# Reading a minibinder interface, swap by swap

The starting design was an 81-residue minibinder modelled against a bacterial methylated-DNA--protein-cysteine methyltransferase.

Target sequence: MTHAVIDSPLGPLTAVTENGFLAGLFMADQRHRPDSSRFGPRDDSALPELRDQLAAYWAGDLTHFTVPLALRGTPFQQQVWAALQRVPYGTTCTYAELAAAIGRPTAVRAVGAANGRNPVCLVVPCHRVVGSGGALTGYAGGLVRKQLLVQHELTHSALLLG

Starting binder: GLEELRKVLKENLDKHKEASQEDKDFLQDFIDDIPAYLSDPLMASDDPSDYIDEENVEELKEIFKEYDYDLYKEFVKIVNQ

The binder's acidic second helix lay along target Arg104, Arg109 and Phe76. The following loop set Leu42 among target Met1, Pro34 and Phe39, then ran past target Arg117 and His32 into a third helix. All structures and outcomes here were computed, and none was measured in an experiment.

## 1. E22S, M43Y and N56E

The swaps E22S, M43Y and N56E gave a far better binder, by prediction. Where Asn56 had only grazed the target, Glu56 formed a salt bridge with target Arg117 and a hydrogen bond with target His32. Tyr43 kept the contact with target Pro34, while Ser22 largely withdrew from target Arg109. The new charge pair may have helped, though no swap was isolated. This variant became the current lead.

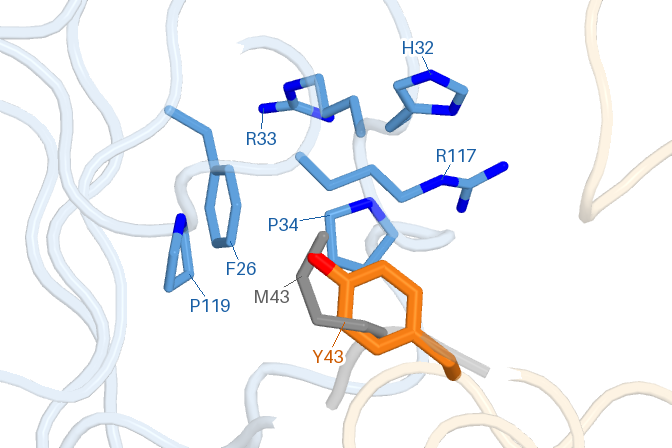
M43Y, with the old side chain gray, the new one orange, and target residues including Phe26, His32 and Pro34 blue. Throughout, dashed lines are the polar contacts of just the one model drawn; the text goes by what most predictions agree on, which may be fewer bonds.

## 2. D23Y, A44L and E56L

The binder bearing D23Y, A44L and E56L was predicted to fall far below the current lead. It could not be placed reliably, so its new contacts were unknown. Losing the salt bridges from Asp23 to target Arg109 and from Glu56 to target Arg117 was a plausible cause.

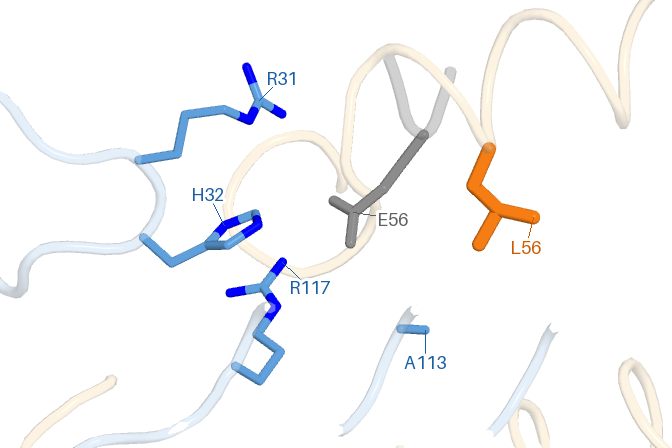
E56L beside target Arg31, His32 and Arg117.

## 3. S22E and I52L

Where S22E and I52L were made, predicted affinity climbed. The restored Glu22 lay against target Arg109 and hydrogen-bonded to its backbone, whereas serine had scarcely reached it. Leu52, like isoleucine, only brushed target Arg117. The contacts pointed to glutamate's longer reach, but either swap could have contributed. Both were carried forward.

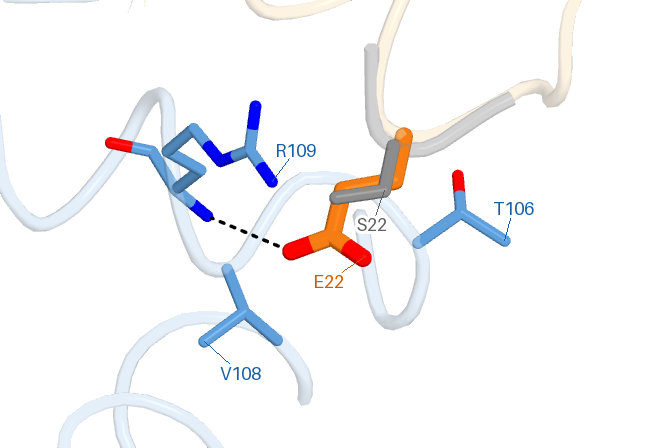
S22E beside target Thr106, Val108 and Arg109.

## 4. P41V, D53L and E55W

With P41V, D53L and E55W in place, the modelled binder greatly underperformed the current lead, and its position became uncertain. Pro41 had rested against target Met1 and Arg72, both acids had paired with target Arg31, and Asp53 had hydrogen-bonded to target His32. Hydrophobic replacements for both acids may have left that polar patch without partners.

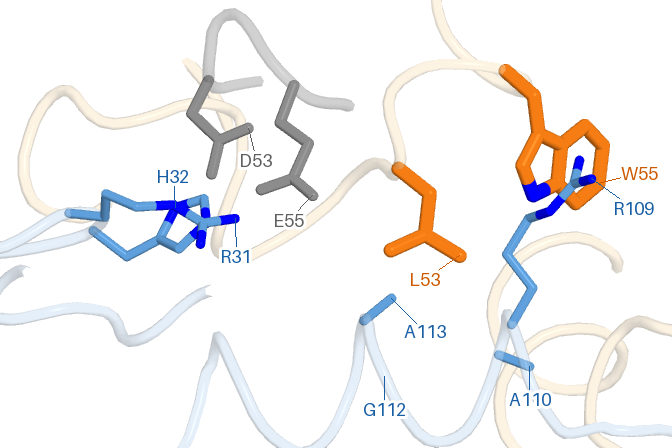
D53L and E55W, laid onto the earlier design's pose, near target Arg31, His32 and Arg109.

## 5. D25R, F30Y and A44V

The prediction for D25R, F30Y and A44V was a far worse binder. Asp25 had formed a salt bridge with target Arg104 and a hydrogen bond with target Thr106. Arg25 lost both and brought positive charge near that arginine. Tyr30 stayed peripheral, and Val44 leaned on target Arg38. Charge repulsion was a likely, though unisolated, cause.

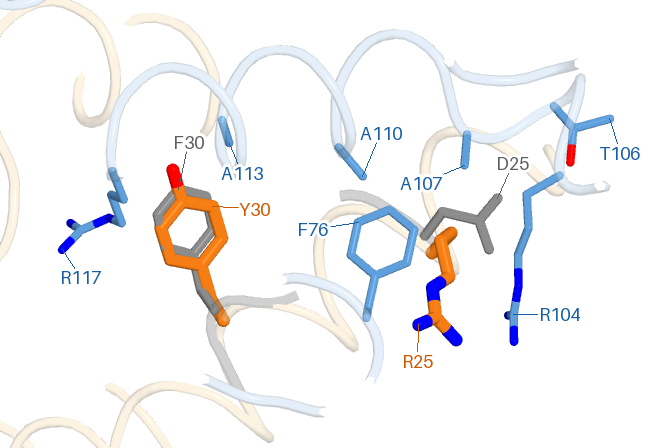
D25R and F30Y near target Phe76, Arg104, Thr106 and Arg117.

## 6. E55W

The binder bearing E55W alone was predicted to perform like the current lead, and was not retained. It exchanged a salt bridge to target Arg31 for contact with target Ala113, while binder Glu22 and Glu59 paired with target Arg109. Tryptophan alone therefore seemed unlikely to explain variant 4.

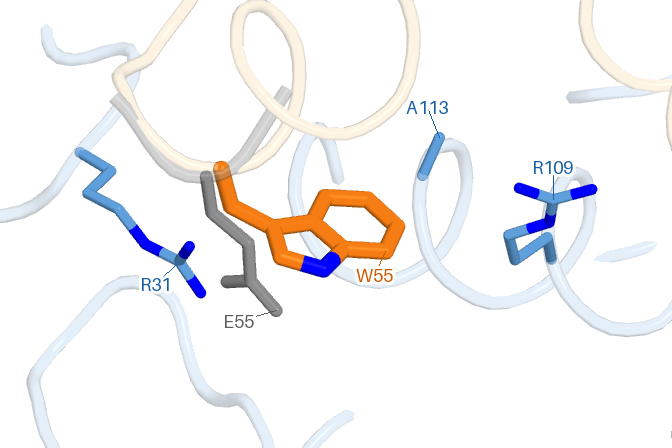
E55W beside target Arg31, Arg109 and Ala113.

## 7. D40Q, Y43V and E55R

Where D40Q, Y43V and E55R were made, predicted affinity fell steeply, and no dependable binding arrangement emerged. Asp40 had touched target Arg72, and Tyr43 had met target Pro34 and the backbone of target His32. Removing that ring, or reversing the charge facing target Arg31, could have been responsible.

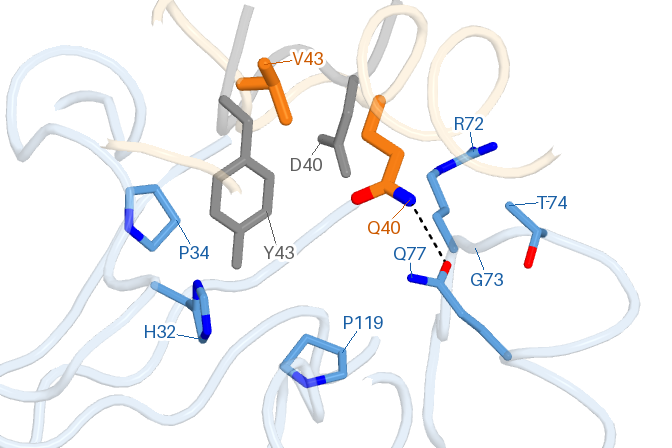
Y43V and D40Q near target His32, Pro34 and Arg72.

## 8. L42F

With L42F in place, the modelled binder matched the current lead. Phenylalanine occupied leucine's hydrophobic patch and also reached target Val16, Ala23 and Arg72. The site apparently had room for a ring without rewarding it, and leucine stayed.

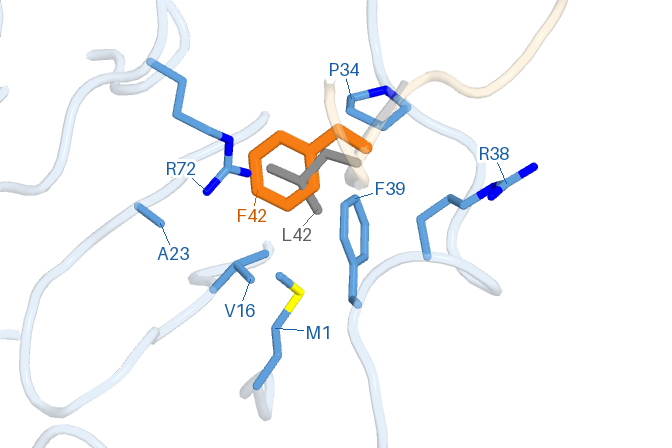
L42F among target Met1, Val16, Ala23, Pro34 and Phe39.

## 9. D29Y

The single swap D29Y gave a better binder in the prediction. Asp29 had touched only target Phe76. Tyrosine also spread over target Ala110, Ala113 and Ala114 and hydrogen-bonded to target Gln77. A broad ring with a polar tip plausibly suited this nonpolar surface with its polar edge. The variant became the current lead.

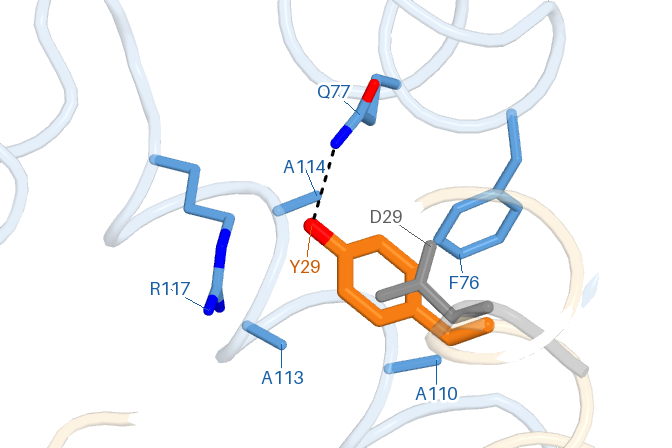
D29Y among target Phe76, Gln77, Ala110, Ala113 and Ala114.

## 10. E22W and E55W

The binder bearing E22W and E55W was computed to perform much like the current lead, which stood. Trp22 gave up the salt bridge to target Arg109 but lay against target Thr106, and Trp55 covered target Arg109, Gly112 and Ala113. Added packing may have offset the lost charge pair.

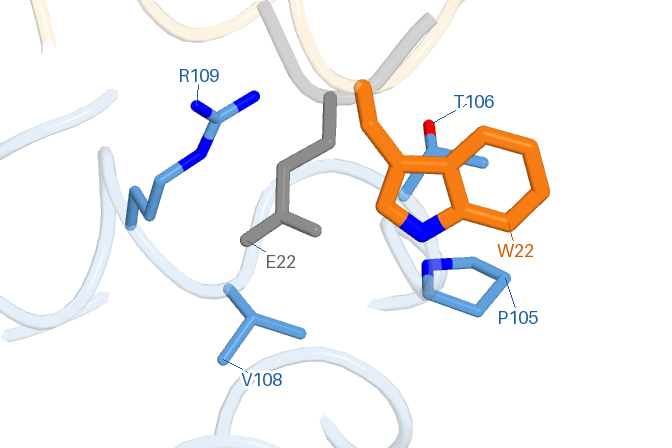
E22W beside target Thr106 and Arg109.

## 11. A44Q

Where A44Q was made, predicted affinity was preserved. Alanine had hydrogen-bonded to target Arg38 through its backbone, whereas glutamine lay along that residue and bonded through its side chain. The arrangements seemed interchangeable, and alanine was kept.

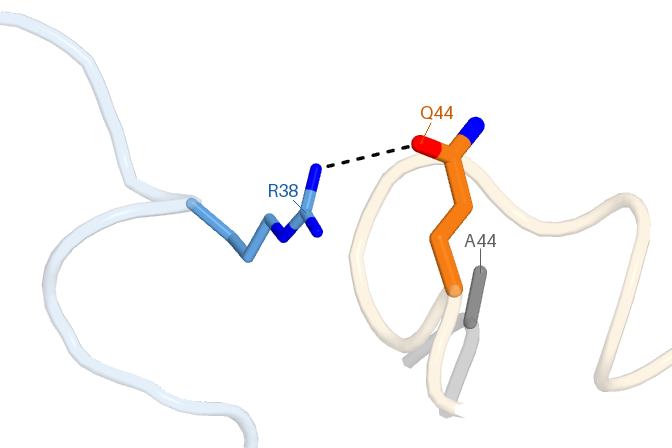
A44Q beside target Arg38.

## 12. E55M

With E55M in place, the binder was predicted to match the current lead, and did not replace it. Glu55 by now only skimmed target Arg31, and methionine found no lasting partner, so there was apparently little to lose.

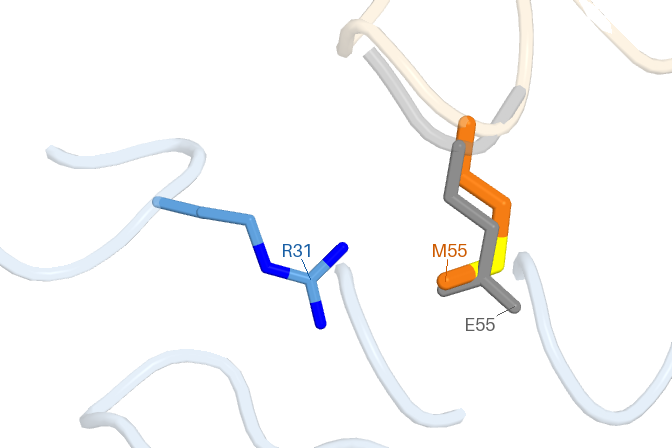
E55M near target Arg31.

## 13. A44L

Modelled alone, A44L was probably a neutral change, and it was not adopted. Leucine rested against target Arg38 in place of alanine's backbone hydrogen bond. This tolerance suggested that the drop in variant 2 owed more to replacing the two acids.

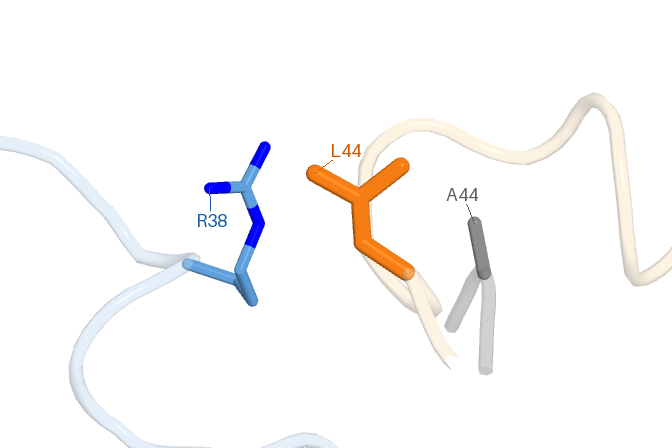
A44L beside target Arg38.

## 14. F30T, D32E and L42I

The binder bearing F30T, D32E and L42I was predicted to trail the current lead by a wide margin. Thr30 lost phenylalanine's faint contacts, Glu32 remained at the fringe of target Thr74, and Ile42 kept leucine's partners except target Arg38. These small contact changes did not explain so large a loss.

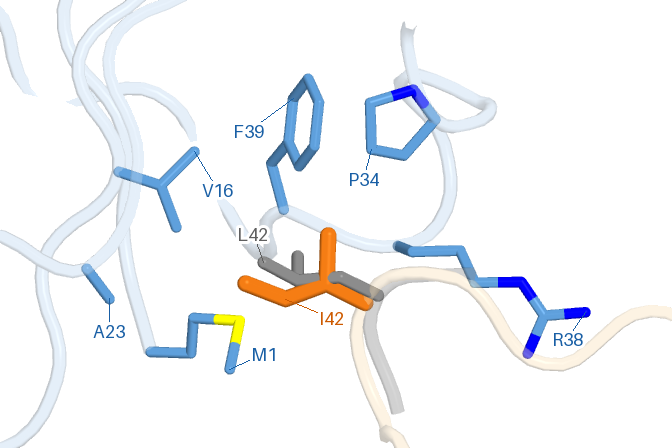
L42I among target Met1, Pro34, Arg38 and Phe39.

## 15. Q21L and Y29I

Where Q21L and Y29I were made, predicted affinity fell. Leu21 met target Thr106 as glutamine had. Ile29 still touched target Phe76 and Ala110, but lost target Ala113, Ala114 and the hydrogen bond to target Gln77. Its shorter, wholly nonpolar side chain was the likelier cause, although the swaps were not separated.

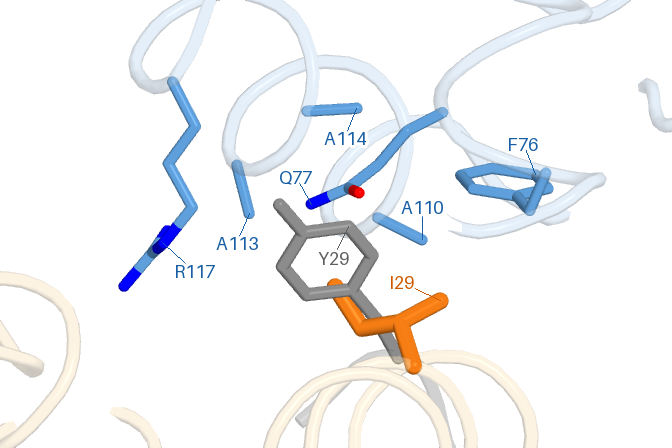
Y29I among target Phe76, Gln77, Ala110 and Ala114.

## 16. P41I and L42V

With P41I and L42V in place, the modelled binder underperformed the current lead. Pro41 and Leu42 had together engaged target Met1, Pro34, Arg38, Phe39 and Arg72, whereas their replacements merely grazed target Arg38. Losing proline's rigidity or leucine's reach may have unseated the loop.

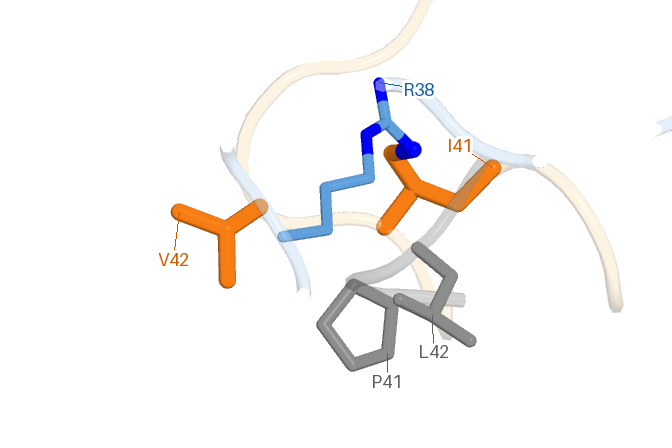
L42V and P41I near target Arg38, with the old binder laid onto the new pose.

## What this target wants from a binder

The best design was variant 9, which carried D29Y, M43Y, I52L and N56E. Its interface was confidently modelled, and it was predicted to bind far better than the start.

Final binder: GLEELRKVLKENLDKHKEASQEDKDFLQYFIDDIPAYLSDPLYASDDPSDYLDEEEVEELKEIFKEYDYDLYKEFVKIVNQ

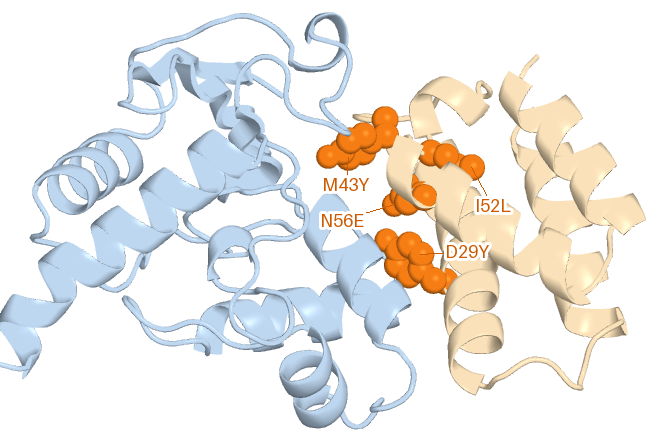
The final complex, with the target pale blue, the binder pale orange and side chains that differ from the start as orange spheres.

The predictions favored acids facing the target's arginines: binder Asp23 at Arg109, Asp25 at Arg104, Asp53 at Arg31 and Glu56 at Arg117, though none was tested alone. They also favored Tyr29, the only gain traced to a single swap, across the target's alanine-rich surface beside Gln77. In the binder's loop, they favored keeping Pro41 and Tyr43, with leucine or phenylalanine at position 42 filling the hydrophobic patch.

Binder positions 44 and 55 accepted varied side chains without predicted benefit. The changes to avoid, all inferred from combined swaps, were removing several salt-bridging acids, placing positive charge near target Arg104, shrinking either tyrosine, and putting β-branched valine or isoleucine at binder positions 41 and 42.